Side-chain changes in a minibinder against a KaiC-like domain-containing protein

The target was a KaiC-like domain-containing protein from Spirochaetota.

Target sequence: MVKSELIKQSPLRILDDSTHGGVGIGNIGVLAARQGTGKTAALVHLAIDKLFQDKHVIHVTFSQRPDHILAYYEEIFTEISKLKHLEGAMAVHDDVIRNRTIMNFNDQKASSTTHVIESLNARIKEGAFKANTVIIDEFDFAHSTPADIKAFKAFALAQNLEIWFSISLDKESDAQLAHDVPEVLKNFVEEVAVLINLKPSKGRIHFALIKDHGHKPADLHLLLDTKTLLIVKE

Starting binder sequence: MSPYSPLEAALTINYSDDDDDWKKLDKAQAKFFKYFRKFFEIDDDDDDFDKIKKKLKKALKKLAKVSGKDDDYDEILDAILKNK

This is the structural model for those sequences.
Amino acid sequence: MVKSELIKQSPLRILDDSTHGGVGIGNIGVLAARQGTGKTAALVHLAIDKLFQDKHVIHVTFSQRPDHILAYYEEIFTEISKLKHLEGAMAVHDDVIRNRTIMNFNDQKASSTTHVIESLNARIKEGAFKANTVIIDEFDFAHSTPADIKAFKAFALAQNLEIWFSISLDKESDAQLAHDVPEVLKNFVEEVAVLINLKPSKGRIHFALIKDHGHKPADLHLLLDTKTLLIVKE
Amino acid sequence: MSPYSPLEAALTINYSDDDDDWKKLDKAQAKFFKYFRKFFEIDDDDDDFDKIKKKLKKALKKLAKVSGKDDDYDEILDAILKNK
Repeated sequence: MVKSELIKQSPLRILDDSTHGGVGIGNIGVLAARQGTGKTAALVHLAIDKLFQDKHVIHVTFSQRPDHILAYYEEIFTEISKLKHLEGAMAVHDDVIRNRTIMNFNDQKASSTTHVIESLNARIKEGAFKANTVIIDEFDFAHSTPADIKAFKAFALAQNLEIWFSISLDKESDAQLAHDVPEVLKNFVEEVAVLINLKPSKGRIHFALIKDHGHKPADLHLLLDTKTLLIVKE
Repeated sequence: MSPYSPLEAALTINYSDDDDDWKKLDKAQAKFFKYFRKFFEIDDDDDDFDKIKKKLKKALKKLAKVSGKDDDYDEILDAILKNK
């Protein structure tokens, strides 16, 4: 399968269509899940889908283990490449590596939102890295304010990009994940264009669309496959 | 393929080393990425090829020093040249 056909068949086309064109420039998406459900794998698959389209991705992390993020990219790329019999996989992999960068900051409370945005601007402007998507993995909303998210939105608009955040949830039930804005996000939800909860149910992990640009959220019919860690159609 | 290839290491910014001079690291990385991009875009027979390659080497050397990766410089440079 050639790369262009792989892009057309991607389950991420369903996400884009069901969210009125995706997150969009100047907008914020949030993927929320309990720890260990697979939110990083899901965002890595989303990032690789962008990279297949010759887009550029900055992946921001606040963890002590940025090598775990690299391992996710390698595993997810390999799984997609094998599953789809990607032609010219080595050349496509080289492009993915060149078009993706990982920026690992200290613990979020040691790095201000201003610091993160200044470093992102330096990479995009002075480093000539024309990012289309910024992923901010494992963001601690509980130690942030809506003003911080507004600053990220202003940055996203100024640089013509969209931002995906992930957040680990503590105690939400499966029923709450199906329909509810997580408690920690309730003060931020006005700033969020697209909100998705990962919901475990009967041995499967469902993408529950909670907010979509002010439209009534659609049923995505998307799953995270627990064996491959890929986003798949139901 | 190795998840920690020297090229991926050079393309990963790590602020977790308790270095308070984040502006110095940002500046070195931005310059490296600028010449990294130019190096991959330029044809080998272009009159400016050797000039761009020299600037890339200098930027990588500075980045390696600022990020505490001096020992990795030769391996990273070799990976970049092979990927061209």

Every structure and binding outcome described here was predicted by computation, and none was measured.

The first candidate made the changes p.Pro3Asp/p.Asn14Gly in the starting binder, the initial template, and gave a large predicted loss. Binder Pro3, in a loop, had made no lasting contact, while Asn14, in the binder's strand, had hydrogen-bonded to target Asn104. The candidate could not be placed reliably on the target. Glycine may have loosened the strand, though its effect could not be separated from that of Asp3.

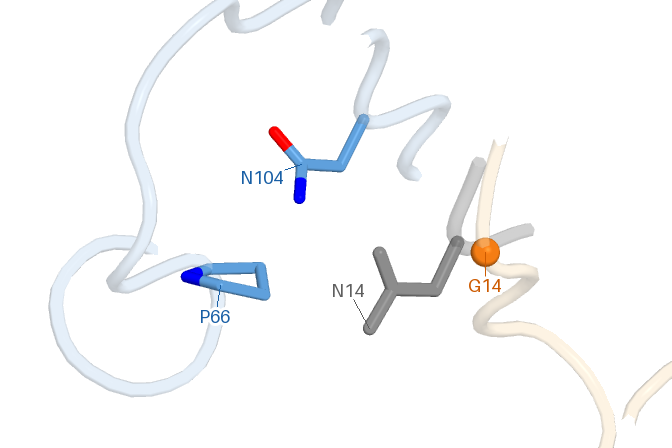
The p.Asn14Gly change overlaid on the earlier pose, with the old side chain gray, the new residue orange, and target Pro66 and Asn104 blue. These views use one predicted model apiece and draw its polar contacts as dashes; the discussion ignores those that don't recur across predictions.

With p.Tyr15Phe/p.Gln29Arg, the design was far less likely to bind, by the model. Binder Tyr15, just past the strand, had rested against target Phe105 and made backbone hydrogen bonds to Asn104 and Asn106. Gln29, in the binder's second helix, had hydrogen-bonded to target Arg123. No dependable bound arrangement emerged. Repulsion between the two arginines was one plausible cause, and the template was retained.

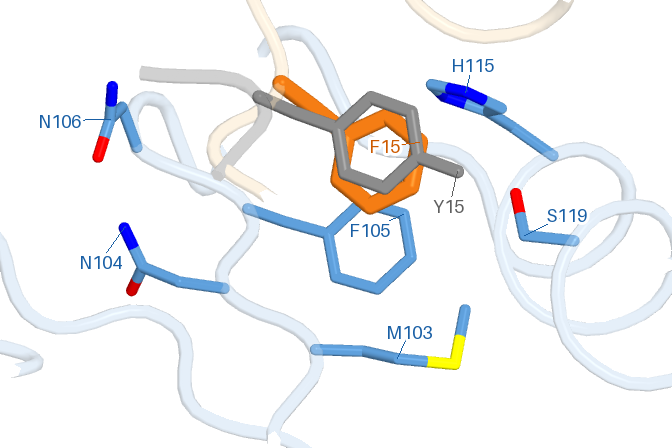
The p.Tyr15Phe change with target Met103, Asn104, Phe105, Asn106, His115 and Ser119.

The pair p.Glu8Gln/p.Trp22Phe produced a predicted gain. In the binder's first helix, Glu8 had formed a salt bridge with target Arg100 but lay near the like-charged Glu74. Neutral Gln8 hydrogen-bonded to both and stayed against target Ile97, which probably relieved repulsion. In the second helix, Phe22 kept the tryptophan's contact with target His115 and added Phe105. Either change could have been responsible, and both entered the template.

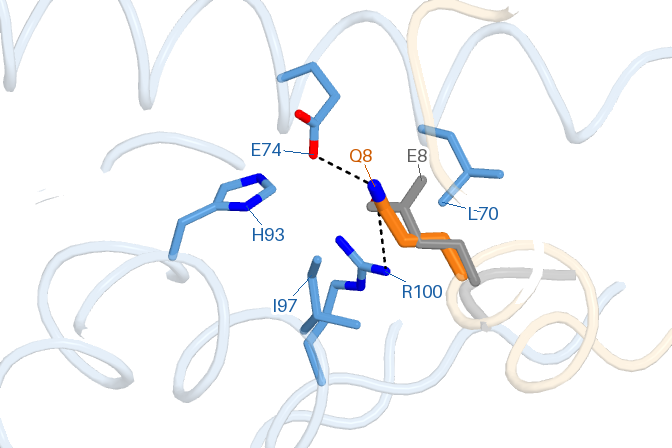
The p.Glu8Gln change among target Leu70, Glu74, His93, Ile97 and Arg100.

After p.Phe33Leu/p.Asn83Leu, the modelled interaction got weaker. Leu33, in the binder's second helix, still met target Thr101 and Arg123 but no longer reached Gly127. Leu83, in the fourth helix, lay against target Asp94 and Arg98 without the hydrogen bonds that asparagine had made to them. Both sites gave something up, so the cost could not be assigned to one, and the candidate was dropped.

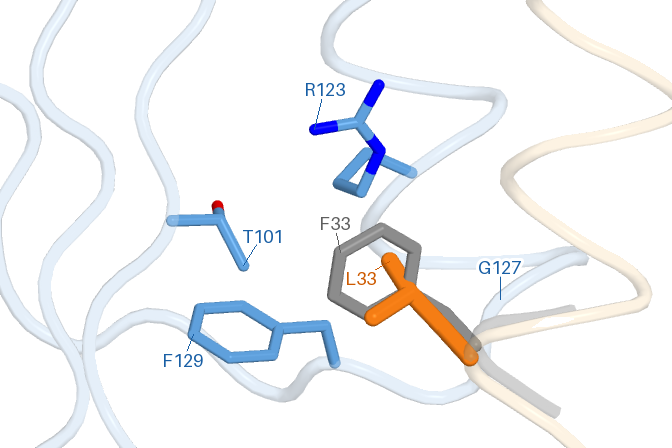
The p.Phe33Leu change beside target Thr101, Arg123, Gly127 and Phe129.

The next candidate, p.Phe22Asp/p.Asp26Gln, showed a large predicted loss. In the template's second helix, Phe22 had covered target Phe105 and His115, and Asp26 had hydrogen-bonded to target Ser119 and touched Ala122. The model found no convincing complex for the candidate, which was discarded. A small, charged aspartate probably suited the aromatic patch poorly, although the longer Gln26 may also have interfered.

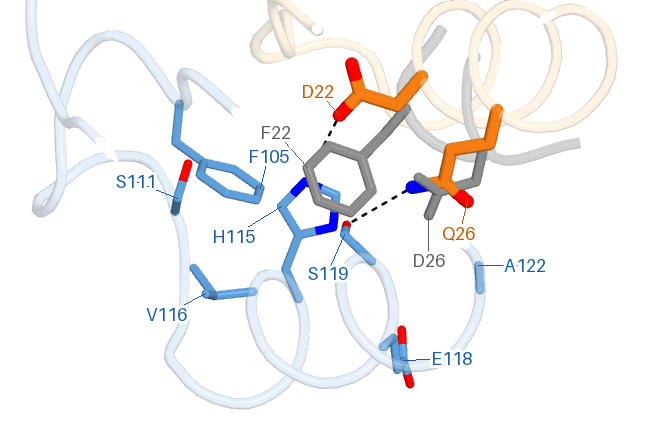
The p.Phe22Asp/p.Asp26Gln changes with target residues including Phe105, His115, Glu118, Ser119 and Ala122.

Introducing p.Asp26Asn/p.Arg37Gln made binding more likely, by the model. Binder Asn26 preserved the hydrogen bond to target Ser119 and the contact with Ala122. Farther along the same helix, Arg37 had leaned on target Ala128, whereas Gln37 only grazed His56, Gly127, Ala128 and Phe129. These contacts did not readily explain the gain, though removing a negative charge near target Glu118 may have helped. This candidate became the template.

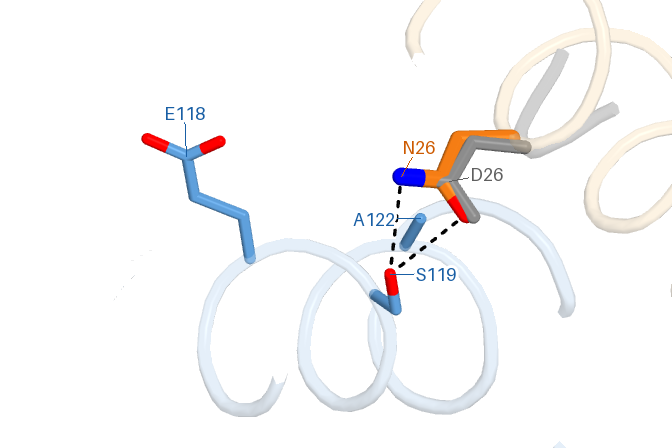
The p.Asp26Asn change near target Glu118, Ser119 and Ala122.

The changes p.Ile13Val/p.Glu41Asp left the modelled interaction essentially unchanged. Binder residue 13 paired with target Ile102 and Asn104 through backbone hydrogen bonds, which valine preserved, consistent with both side chains being β-branched and suited to strands. Residue 41, in the binder's second helix, made no persistent contact in either form. Neither change was kept.

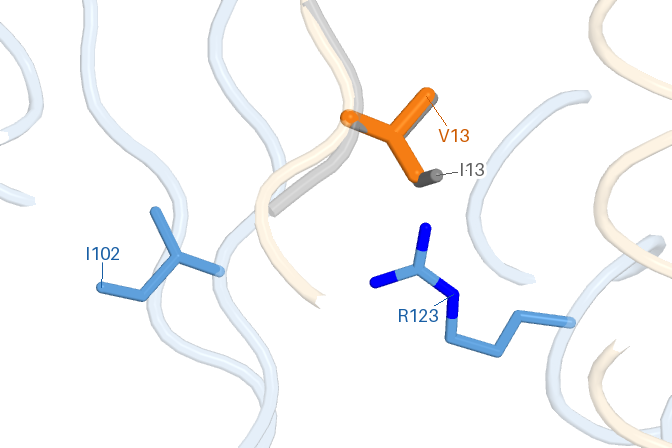
The p.Ile13Val change with target Ile102 and Arg123.

The combination p.Ile13Val/p.Asn83Leu was about as likely to bind as the template, by the model. Val13 again maintained the strand pairing. Binder Leu83 still touched target Asp94 but gave up the hydrogen bonds to Asp94 and Arg98, suggesting that they were dispensable in this setting. The template stayed as it was.

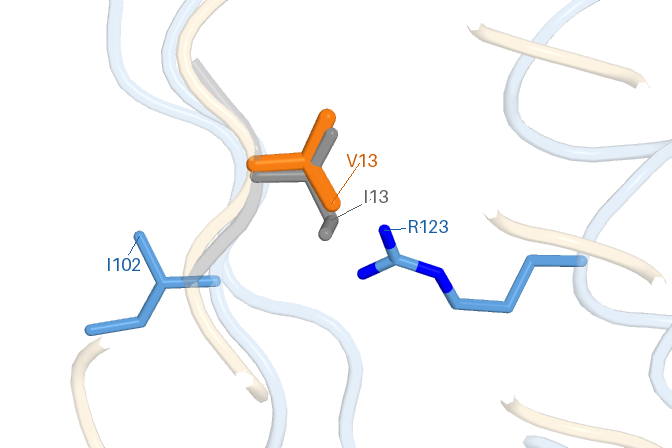
Target Ile102 and Arg123 around the p.Ile13Val change.

For p.Gln29Asn/p.Phe40Leu, the result was a predicted loss. Both changes shrank side chains in the binder's second helix, yet Asn29 kept the hydrogen bond to target Arg123 and Leu40 kept the contact with target Arg98. Asn29 did lose the close packing that glutamine had made against Arg123, so its shorter reach was a possible cause. The pair was set aside.

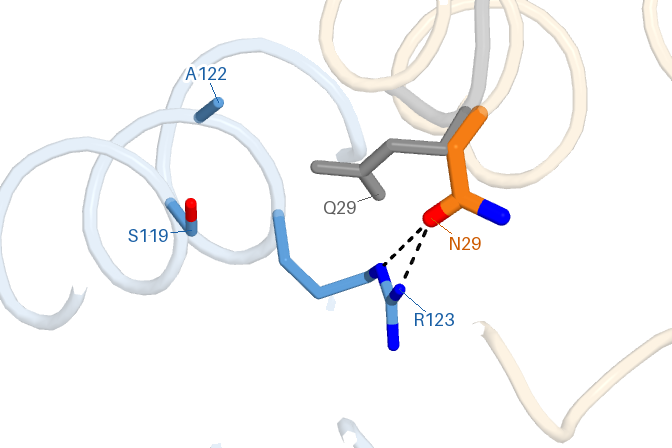
The p.Gln29Asn change beside target Ser119, Ala122 and Arg123.

A candidate carrying p.Phe22Trp/p.Phe33Ile brought no appreciable predicted change. Binder Trp22 touched target His115 and Glu118 just as phenylalanine had, suggesting that either ring could serve. Binder Ile33 stayed against target Arg123 and exchanged Thr101 and Gly127 for Phe129. The hydrogen bond from binder Gln29 to Arg123 also disappeared, with no evident net cost. The template was kept.

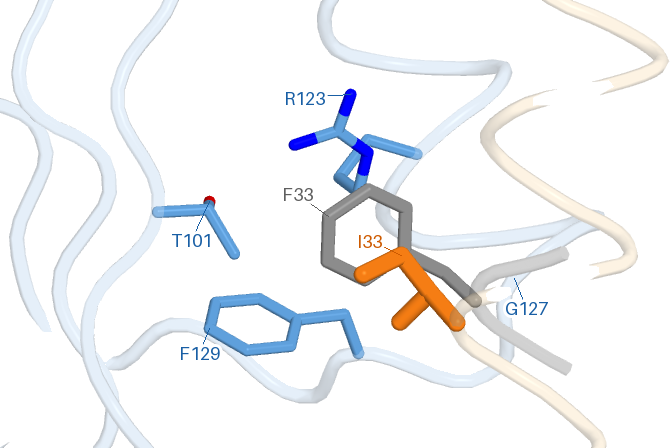
The p.Phe33Ile change among target Thr101, Arg123, Gly127 and Phe129.

With p.Thr12Ile/p.Ile13Leu, the modelled interaction became much weaker. Locally, the binder's strand gained contacts: Ile12 reached target Pro66 and Leu70 in addition to Ile102, and Leu13 kept the backbone pairing while touching target Met103. Elsewhere, binder Leu7 and Leu11 both came away from target Ile97, and binder Gln29 lost its hydrogen bond to target Arg123. The reshaped strand may have dislodged the first helix, and the candidate was rejected.

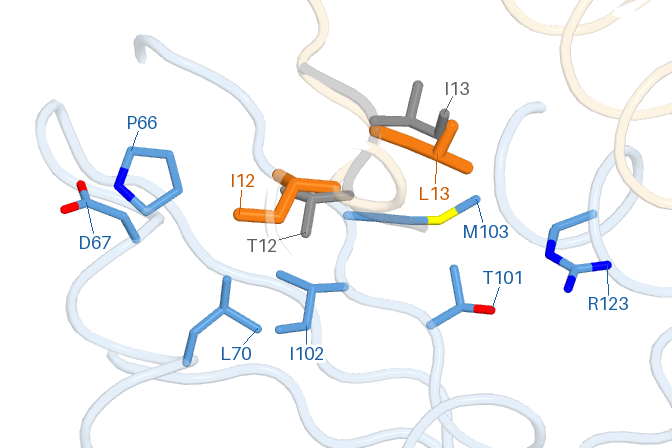
The p.Thr12Ile/p.Ile13Leu changes with target residues including Pro66, Leu70, Ile102 and Met103.

The pair p.Ser16Thr/p.Gln29His made the design less likely to bind, by the model. Binder residue 16, in the loop after the strand, only brushed target Asn106 before and after. Binder His29 made no stable contact here, whereas glutamine had both hydrogen-bonded to target Arg123 and lain against it. That disengagement may have accounted for the loss, and the template stood.

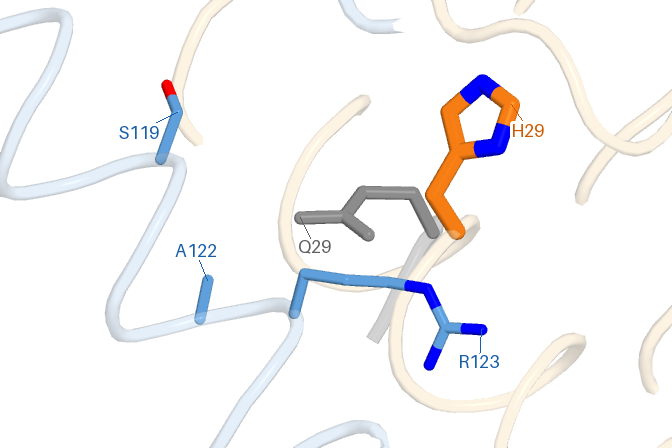
The p.Gln29His change near target Ser119, Ala122 and Arg123.

The changes p.Gln29Asp/p.Phe36Glu led to a large predicted loss. Binder Asp29 formed a salt bridge with target Arg123 in place of glutamine's contacts, but Glu36, in the same helix, lost the phenylalanine's hold on target Arg98. The binder shifted, separating its Tyr4 from target Leu70 and its Gln8 from target Glu74 and Ile97. An attractive charge pair apparently could not offset this wider disruption, and neither change was adopted.

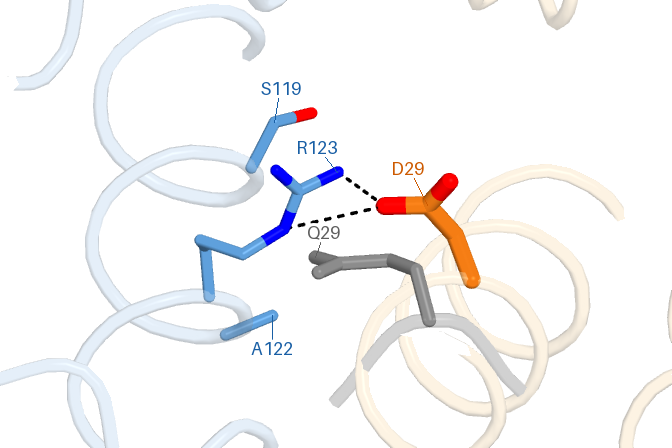
The p.Gln29Asp change with target Ser119, Ala122 and Arg123.

When p.Gln29His/p.Phe33Leu was introduced, the modelled interaction got stronger. This time binder His29 hydrogen-bonded to target Arg123 and lay against it, as glutamine had. Binder Leu33 kept the contact with Arg123 and traded target Thr101 and Gly127 for Phe129. In addition, binder Tyr15 gained hydrogen bonds to target Ser119 and Arg123, and binder Tyr4 reached target Ala71. Each change had earlier appeared in a predicted loss with a different partner. Because the two positions lay a helical turn apart, the smaller leucine may have let histidine settle against the arginine. Both were carried into the template.

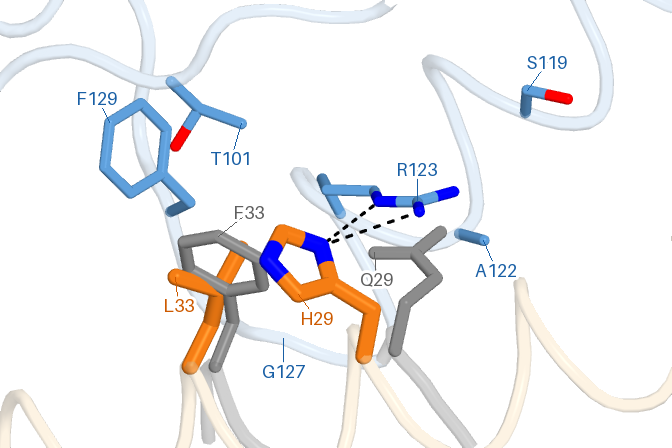
The p.Gln29His/p.Phe33Leu changes among target Thr101, Ser119, Ala122, Arg123, Gly127 and Phe129.

The candidate p.Ser16Thr/p.Phe40Leu gave neither a predicted gain nor a loss. Binder Thr16 skimmed target Asn106, where serine had made no consistent contact, and binder Leu40 replaced phenylalanine against target Arg98. This tolerance suggested that position 29 had caused the earlier losses involving these two changes, although the template had since been altered. Neither was taken forward.

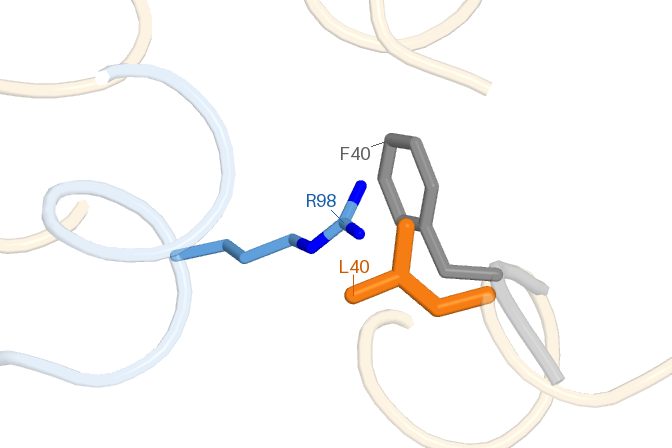
The p.Phe40Leu change beside target Arg98.

With p.Phe36Tyr/p.Asn83Leu, binding became less likely, by the model. Binder Tyr36 lay against target Arg98 as phenylalanine had, while Leu83 kept contact with target Asp94 but lost the hydrogen bonds to Asp94 and Arg98. Binder Tyr4 also moved from target Leu70, Ala71 and Glu74 to Asp94 and Ile97. Since Leu83 had once been tolerated, the added hydroxyl or the combination may have been at fault. The template was not replaced.

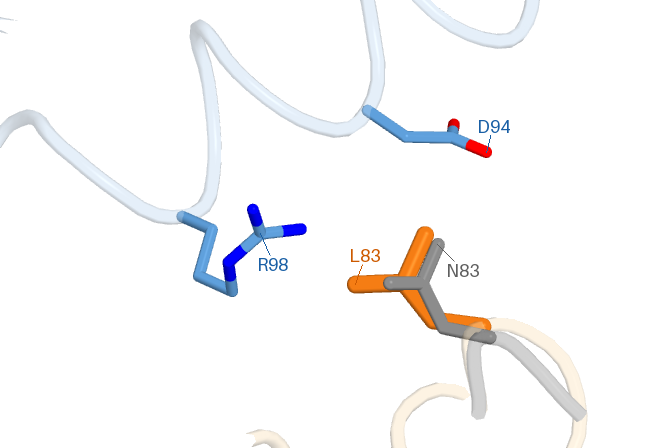
The p.Asn83Leu change with target Asp94 and Arg98.

The best design overall was the fourteenth candidate, which had accumulated p.Glu8Gln/p.Trp22Phe/p.Asp26Asn/p.Gln29His/p.Phe33Leu/p.Arg37Gln. By the model, it was far more likely to bind than the starting design, and its interface was predicted with confidence.

Final binder sequence: MSPYSPLQAALTINYSDDDDDFKKLNKAHAKFLKYFQKFFEIDDDDDDFDKIKKKLKKALKKLAKVSGKDDDYDEILDAILKNK

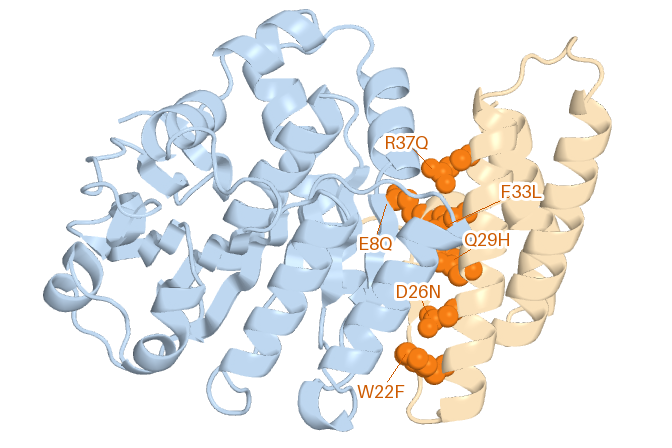
The whole final complex, with the target pale blue, the binder pale orange and the side chains that differ from the start as orange spheres.

The predictions favored a binder whose backbone, from residues 11 to 15, paired with target Ile102 and Asn104. That segment carried Thr12, a β-branched isoleucine or valine at 13, Asn14, and Tyr15 reaching target Phe105, Ser119 and Arg123. On one side, binder Tyr4, Leu7 and Leu11 covered the hydrophobic surface around target Leu70 and Ile97, while a neutral amide at binder position 8 bridged target Glu74 and Arg100.

Along the binder's second helix, the favored designs had an aromatic residue at 22 against target His115, and neutral amides at 26 and 37 for target Ser119 and the backbone of Gly127 and Ala128, respectively. Binder His29 and Leu33 together fitted around target Arg123. Target Arg98 was met by binder Phe36, phenylalanine or leucine at 40, and the polar Asn83.

Because every change was tested in a pair, the cautions also applied to pairs. The predictions disfavored candidates with glycine at binder position 14, isoleucine and leucine together at 12 and 13, an acidic residue in place of the ring at 22 or 36, or arginine, asparagine or aspartate at 29. They also favored keeping the first helix seated on target Ile97 over gaining local contacts at its expense.